Biochemist: The target is a transposase from Acinetobacter, or possibly one domain of it, and the binder is a 93-residue minibinder.

Target sequence: MNNKEFVKELINTVSDEYIDTYQQIYSSTLIDNKIKKDPYWFDALTFYQSLSQKDKETLFKIIKQTTIDSTSTILGIIDGPVSLNQISGDFTLTYTENEKTIILNGDLQDEFLTQITERNSSQ

Starting binder: NLQAEILLVQLAYAARNLAAVEADVRAQSDEPAIAKNERRVDILQRRVDRRARKAREGRGRMSKAEVERLDEMIASAQEAIQRIRAQIEELRQ

Here is the predicted structure of the unmutated complex.
Amino acid sequence: MNNKEFVKELINTVSDEYIDTYQQIYSSTLIDNKIKKDPYWFDALTFYQSLSQKDKETLFKIIKQTTIDSTSTILGIIDGPVSLNQISGDFTLTYTENEKTIILNGDLQDEFLTQITERNSSQ
Amino acid sequence: NLQAEILLVQLAYAARNLAAVEADVRAQSDEPAIAKNERRVDILQRRVDRRARKAREGRGRMSKAEVERLDEMIASAQEAIQRIRAQIEELRQ
């Protein structure tokens, strides 16, 4: 495991798999009596179902961009350039497998931005 | 050009981070905060320097507009770094 491999699998999970999962949830979930009793999901599904197809597509473009920006910011915090309020220390992200430990952070944000940009250019 | 796109995105994030560091330096004057902000600038300096090298190496494959935009962003980031380091030096007097 190195930072490039970690970032590749991170993008697959948060940008591809999770976004696809949410698109499927919003497109296929019926508003039944259980959903009507859930204030968040009742509002969310009612709102989504009121949107045109074009607006549904725009919504998920916004969600995907927000996910990418949030992930980049979190990686910047772990690498150091982005600060958390009232925290003066540094963070270290380690990966341990079979009793071997490596440090993953330092360039995670830059590697993430490289791979995201490469993916967007191939579409 | 893909290399230019990558560099432009990376430099945009560096610019945002430098602006945040500069604001933090103005707001915080105790030594732990000064030391933290200096480490942040050091990381950002190394990133900007690496991106400047990659821009020079790729110049022949980029359009004039891409080169000019990259040169502008690199110069602006370097000016911000110099300004922040001067502010940190002042706080330590």
């Amino acid at each position: 495991m190195n930072n490039k491999e970690f970032v590749k699998e991170l993008i697959n999970t948060v940008s591809d798999e999770y976004i696809d999962t949410y698109q499927q949830i919003y497109s296929s979930t019926l508003i039944d009596n259980k959903i009507k009793k859930d204030p968040y999901w009742f509002d969310a599904l009612t709102f989504y179902q009121s949107l045109s197809q074009k607006d549904k597509e725009t919504l998920f473009k916004i969600i995907k961009q927000t996910t990418i920006d949030s992930t980049s910011t979190i990686l910047g915090i772990i690498d150091g350039p982005v600060s958390l309020n009232q925290i003066s220390g540094d963070f270290t992200l380690t990966y341990t497998e079979n009793e071997k430990t490596i440090i993953l952070n330092g360039d995670l944000q830059d590697e993430f931005l490289t791979q995201i940009t490469e993916r967007n250019s191939s579409q | 050009n893909l290399q230019a796109e990558i560099l432009l995105v990376q430099l945009a994030y560096a610019a945002r981070n430098l602006a945040a560091v500069e604001a933090d330096v103005r707001a915080q004057s105790d030594e732990p905060a000064i030391a933290k902000n200096e480490r942040r600038v050091d990381i950002l300096q190394r990133r900007v320097d690496r991106r400047a090298r990659k821009a020079r190496e790729g110049r022949g494959r980029m359009s004039k507009a891409e080169v000019e935009r990259l040169d502008e962003m690199i110069a602006s980031a370097q000016e911000a770094i110099q300004r922040i380091r001067a502010q940190i030096e002042e706080l330590r007097q």

Where do they meet?

Structural biologist: The binder's first helix lies along a target helix bearing Leu113, Thr114, Thr117 and Glu118. Its second faces the target loop from Gly80 to Asp90 and an acidic patch around Asp107 and Asp110. All structures and binding outcomes here are predictions, with no affinity measurements behind them.

Biochemist: The first trial changes binder leucine 2 to glutamate, arginine 40 to glutamine and arginine 47 to lysine. What happens?

Structural biologist: Leu2 rests on target Thr117 and Glu118, Arg40 contacts Pro81 and Ser83, and Arg47 pairs with Asp79 and Asp110. Predicted binding is essentially unchanged, so the starting design remains the parent sequence. Gln40 hydrogen-bonds to target Ser83 and Lys47 pairs with Asp107 and Asp110, but Glu2 sits near the like-charged Glu118. Gains and losses may cancel.

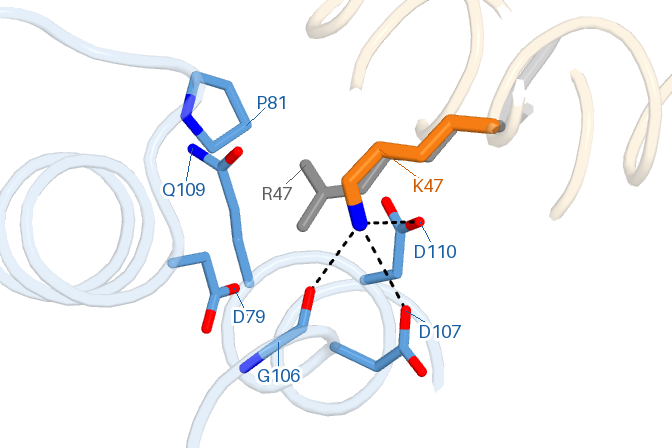
Arginine 47 to lysine near target Asp79, Asp107 and Asp110, with the old side chain gray, the new one orange and target residues blue. The close-ups each come from a single predicted structure, whose polar contacts are dashed; some don't hold up in repeat predictions, and the text doesn't count them.

Biochemist: What about lysine 36 to arginine, arginine 39 to histidine and arginine 50 to glutamate?

Structural biologist: Lys36 and Arg39 form salt bridges with target Asp90, and Arg50 with Asp107 and Asp110. The set is predicted to weaken binding. No reliable complex emerges, perhaps because the binder loses positive charge opposite acidic residues.

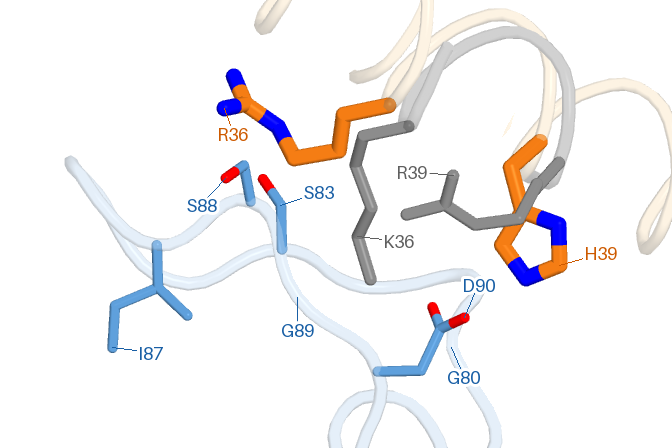
Lysine 36 to arginine and arginine 39 to histidine, near target Ser88 and Asp90.

Biochemist: And leucine 2 to proline, glutamate 5 to valine and leucine 44 to lysine?

Structural biologist: Leu2 lies against the target helix, Glu5 hydrogen-bonds to Ser121, and Leu44 covers Pro81. Predicted binding is reduced, and the binder's placement becomes uncertain. Proline may disturb the helix, and lysine is probably a poor cover for a nonpolar ring.

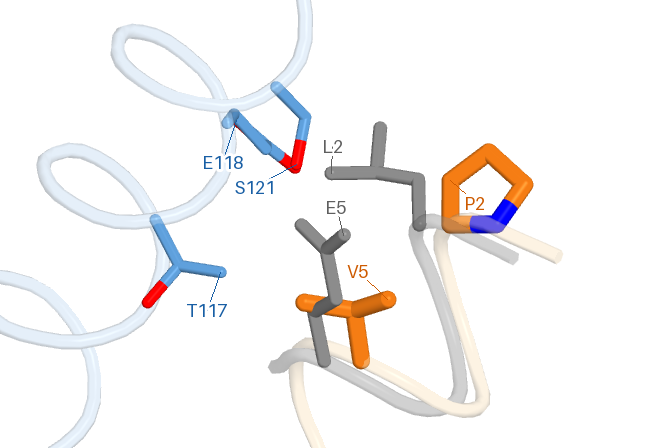
Leucine 2 to proline and glutamate 5 to valine, near target Thr117, Glu118 and Ser121.

Biochemist: Suppose alanine 33 to phenylalanine accompanies arginine 40 to glutamine and arginine 47 to lysine.

Structural biologist: Ala33 has no lasting contact, while the arginines meet the target loop and acidic patch. Predicted binding is greatly improved, and this becomes the parent sequence. Phe33 lies across target Gln86, Ile87 and Ser88. Gln40 hydrogen-bonds to Ser83 and the Gly80 and Pro81 backbone, and Lys47 bridges Asp107 and Asp110. The ring plausibly adds buried surface, but this trial also keeps Leu2, unlike the first, so credit cannot be assigned.

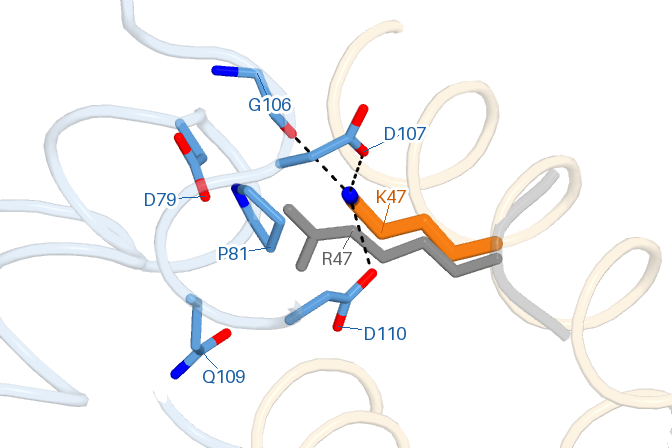
Arginine 47 to lysine, near target Gly106, Asp107 and Asp110.

Biochemist: What does tyrosine 13 to valine do alone?

Structural biologist: Tyr13 hydrogen-bonds to target Asp69 and touches Ser72 and Leu113. The substitution is predicted to strengthen binding and is carried forward. Val13 nestles against target Gln109 and Leu113, suggesting that a compact nonpolar fit is worth more here than the hydrogen bond.

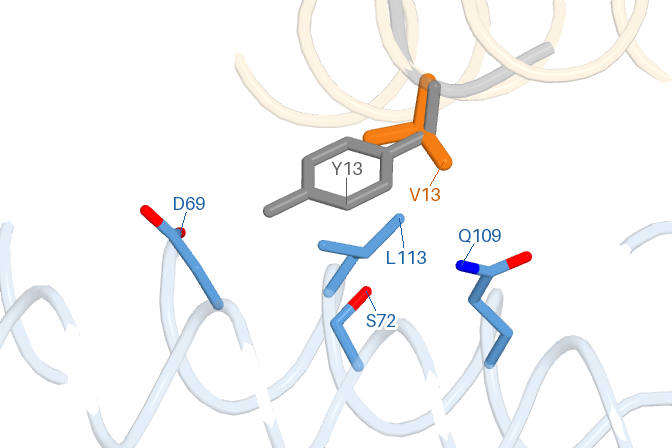
Tyrosine 13 to valine, near target Asp69, Ser72, Gln109 and Leu113.

Biochemist: Next come leucine 2 to glutamate, valine 9 to alanine and lysine 54 to glutamate.

Structural biologist: Leu2 now rests on target Glu118 and Val9 on Leu113, while Lys54 has no stable partner. Predicted binding is sharply reduced, with no dependable arrangement. Added negative charge probably suits this acidic target poorly.

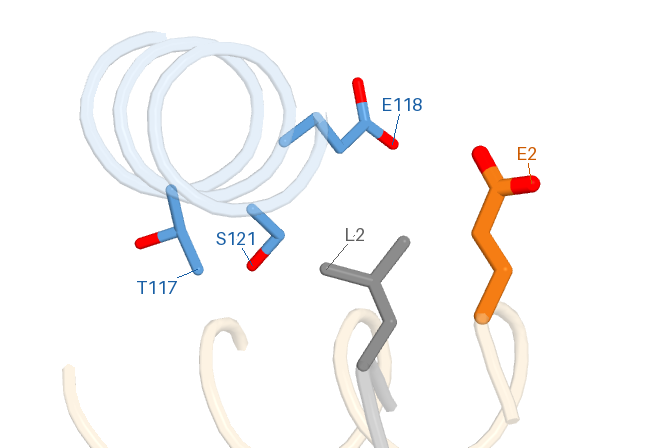
Leucine 2 to glutamate, near target Thr117, Glu118 and Ser121.

Biochemist: And leucine 2 to glutamate and valine 9 to alanine, with alanine 35 to aspartate?

Structural biologist: Leu2 and Val9 touch the target helix, and Ala35 makes no regular contact. Together these are predicted to weaken binding. Ala9 only grazes target Leu113 and Thr117, Asp35 finds no partner, and Glu2 approaches Glu118, where repulsion is likely.

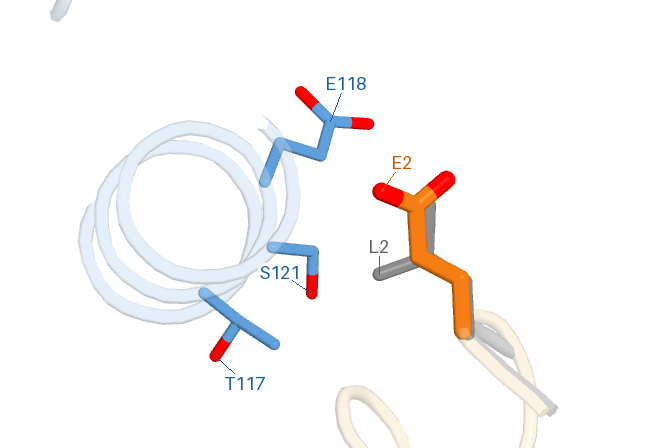
Leucine 2 to glutamate, beside target Glu118 and Ser121.

Biochemist: What about leucine 2 to glutamate by itself?

Structural biologist: Leu2 leans on target Glu118. This single substitution is predicted to weaken binding greatly, leaving no credible placement. That supports a charge clash, though the contacts don't explain why some combinations containing it fare less badly.

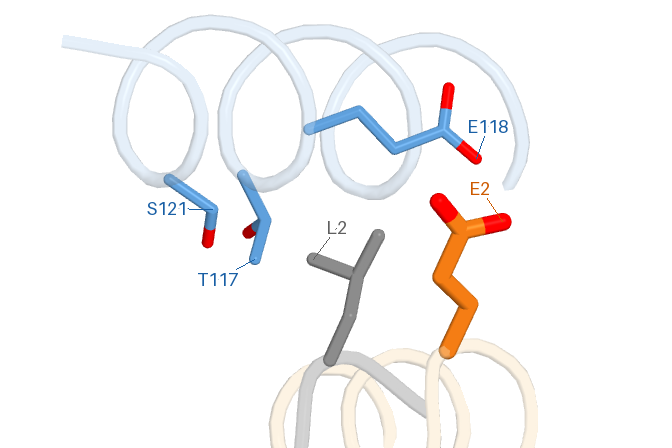
Leucine 2 to glutamate, with target Thr117, Glu118 and Ser121.

Biochemist: Take aspartate 24 to lysine, phenylalanine 33 to glutamate and glutamine 40 to leucine.

Structural biologist: Asp24 brushes target Ser83, Phe33 covers Gln86 through Ser88, and Gln40 hydrogen-bonds to Pro81 and Ser83. Predicted binding is much reduced, and the docking is unresolved. Losing ring packing and hydrogen bonds together could release the loop.

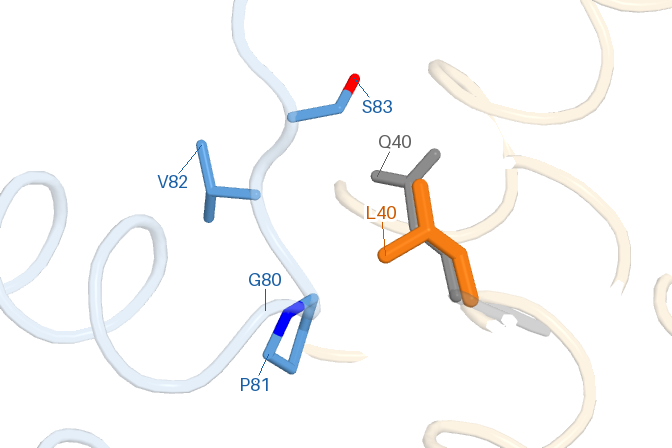
Glutamine 40 to leucine, near target Gly80, Pro81 and Ser83.

Biochemist: How about valine 9 to alanine, alanine 20 to glycine and arginine 51 to asparagine?

Structural biologist: Val9 touches target Leu113, Ala20 has no consistent contact, and Arg51 pairs with Asp110. Predicted binding is improved, making this the parent sequence. Ala9 skims the target, and neither Gly20 nor Asn51 engages it. Binder Asp24 and Gln40, however, gain hydrogen bonds to target Ser83 and the Gly80 backbone, respectively. The binder may settle better against the loop, though no single substitution can be credited.

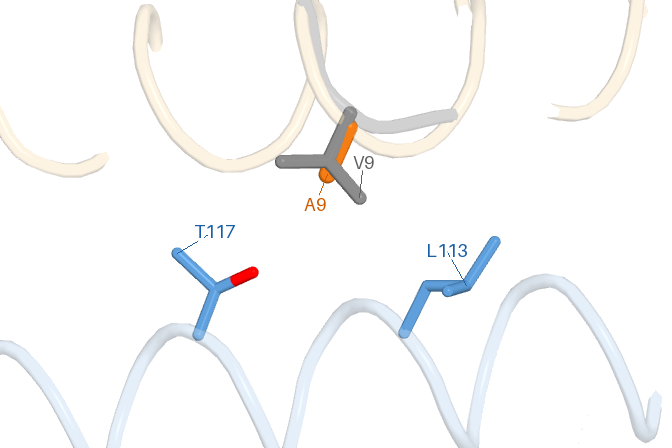
Valine 9 to alanine, near target Leu113 and Thr117.

Biochemist: Then glutamine 10 to tyrosine, glutamine 40 to threonine and lysine 47 to asparagine?

Structural biologist: Gln10 hydrogen-bonds to target Thr114 and the Asp110 backbone, Gln40 holds the loop, and Lys47 bridges Asp107 and Asp110. The trio is predicted to weaken binding severely. No trustworthy complex forms, plausibly because polar anchors on both helices change at once.

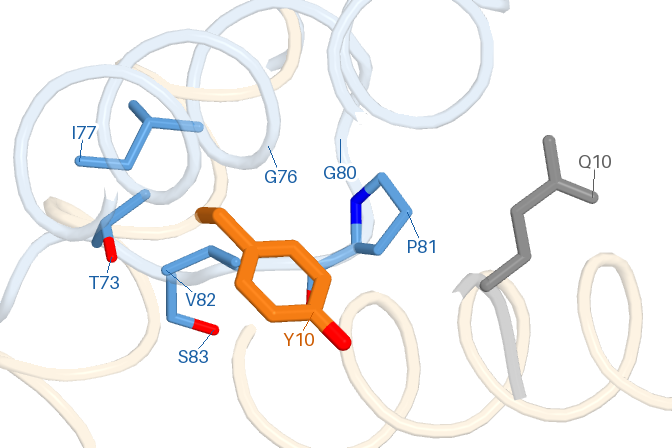
Glutamine 10 to tyrosine, with the variant overlaid on the earlier design's pose, near target Thr73, Ile77 and Pro81.

Biochemist: Consider glutamate 5 to glutamine, phenylalanine 33 to tyrosine and glutamine 40 to leucine.

Structural biologist: Glu5 hardly reaches target Thr117 and Ser121, while Phe33 and Gln40 grip the loop. Predicted binding is greatly reduced, and the binding mode is unclear. Leucine cannot replace glutamine's side-chain hydrogen bonds, although tyrosine's hydroxyl could also interfere.

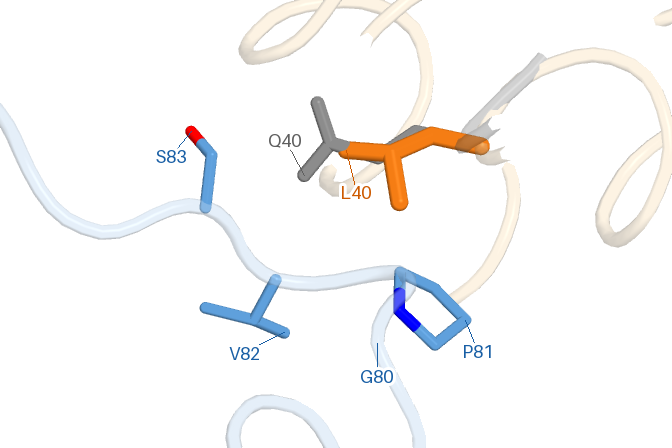
Glutamine 40 to leucine, beside target Gly80 through Ser83.

Biochemist: What follows from asparagine 17 to alanine, phenylalanine 33 to alanine and alanine 86 to aspartate?

Structural biologist: Asn17 touches target Pro81 and hydrogen-bonds to Gln109, Phe33 covers the loop, and binder Ala86, on the third helix, has no steady partner. These are predicted to weaken binding substantially. Ala17 still touches Pro81 but loses the hydrogen bond, Ala33 scarcely reaches target Ser88, and binder Asp86 stays unengaged. The lost bond and packing probably both matter.

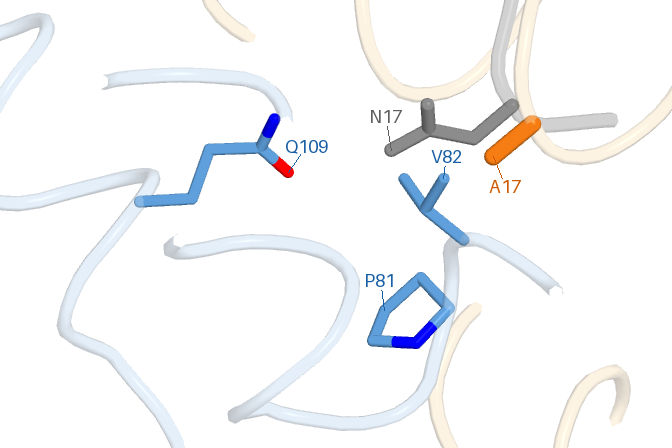
Asparagine 17 to alanine, near target Pro81 and Gln109.

Biochemist: And isoleucine 6 to methionine, asparagine 17 to lysine and phenylalanine 33 to methionine?

Structural biologist: Ile6 sits on target Thr114 and Thr117, Asn17 meets Pro81 and Gln109, and Phe33 spans Gln86 through Ser88. Predicted binding is strongly reduced, without a well-defined complex. Long, flexible side chains may fit these spots poorly.

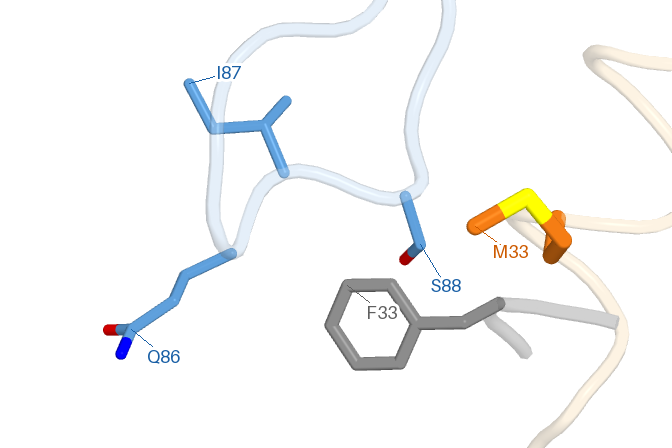
Phenylalanine 33 to methionine, with the variant overlaid on the earlier design's pose, near target Gln86, Ile87 and Ser88.

Biochemist: What of proline 32 to glutamine, glutamine 40 to leucine and arginine 50 to lysine?

Structural biologist: Pro32 grazes target Ser88, Gln40 bonds to Gly80, Pro81 and Ser83, and Arg50 pairs with Asp107 and Asp110. The combination is predicted to weaken binding greatly. Gln32 settles on Ser88, but Leu40 merely touches Gly80, Lys50 disengages, and binder Lys36 loses target Asp90. The added packing apparently cannot offset those polar losses.

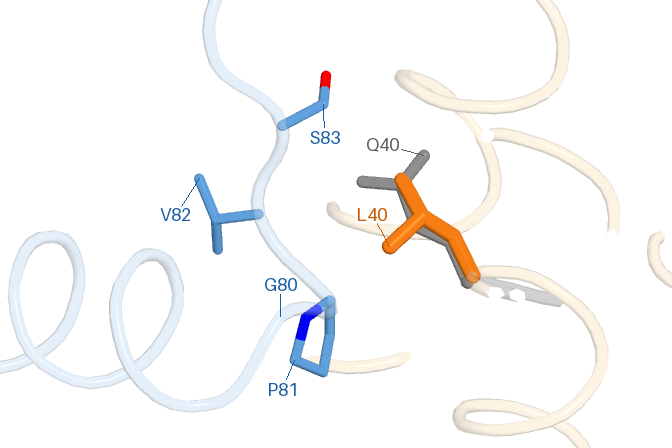
Glutamine 40 to leucine, with target Gly80, Pro81, Val82 and Ser83.

Biochemist: And aspartate 24 to glutamate, phenylalanine 33 to glycine and arginine 50 to glutamine?

Structural biologist: Asp24 hydrogen-bonds to target Ser83, Phe33 rests on the loop, and Arg50 binds the acidic patch. Predicted binding is reduced. Glu24 keeps its bond, but Gly33 hardly meets target Ser88, Gln50 loses contact, and binder Lys36 again gives up Asp90. Lost packing and charge pairing are the likely causes.

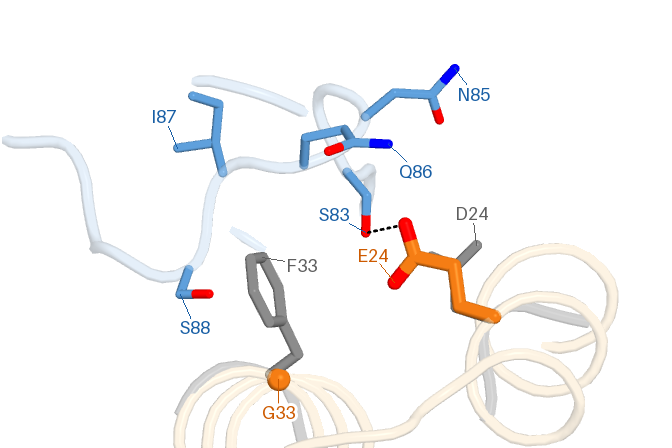
Phenylalanine 33 to glycine and aspartate 24 to glutamate, near target Ser83, Gln86, Ile87 and Ser88.

Biochemist: Which design comes out best?

Structural biologist: The tenth trial's, carrying Ala9, Val13, Gly20, Phe33, Gln40, Lys47 and Asn51. Its interface is confidently modelled, and predicted binding is greatly improved over the start.

Final binder: NLQAEILLAQLAVAARNLAGVEADVRAQSDEPFIAKNERQVDILQRKVDRNARKAREGRGRMSKAEVERLDEMIASAQEAIQRIRAQIEELRQ

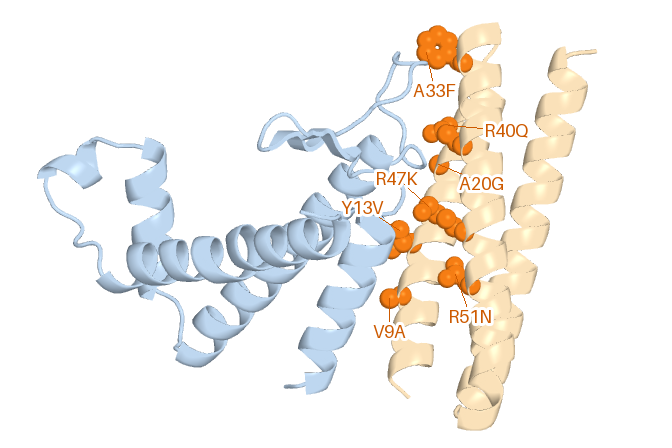
The whole final complex, with the target pale blue, the binder pale orange and side chains that differ from the start as orange spheres.

Biochemist: So what does this target want from a binder?

Structural biologist: Along the target helix, the predictions favor nonpolar binder residues Leu2, Ile6 and compact Val13, with Gln10 and Asn17 supplying hydrogen bonds. At the target loop, they favor Phe33 for packing, Asp24 and Gln40 for hydrogen bonds, and Ile43 and Leu44 over the target's Pro81. Positive side chains suit the target's aspartates: Lys36 and Arg39 for Asp90, and Lys47 and Arg50 for Asp107 and Asp110.

They disfavor glutamate at binder position 2, tyrosine at 13, and replacing Phe33, Gln40 or Arg50. Only the substitutions at 2 and 13 appear alone, so the other preferences are inferred from combinations and contacts.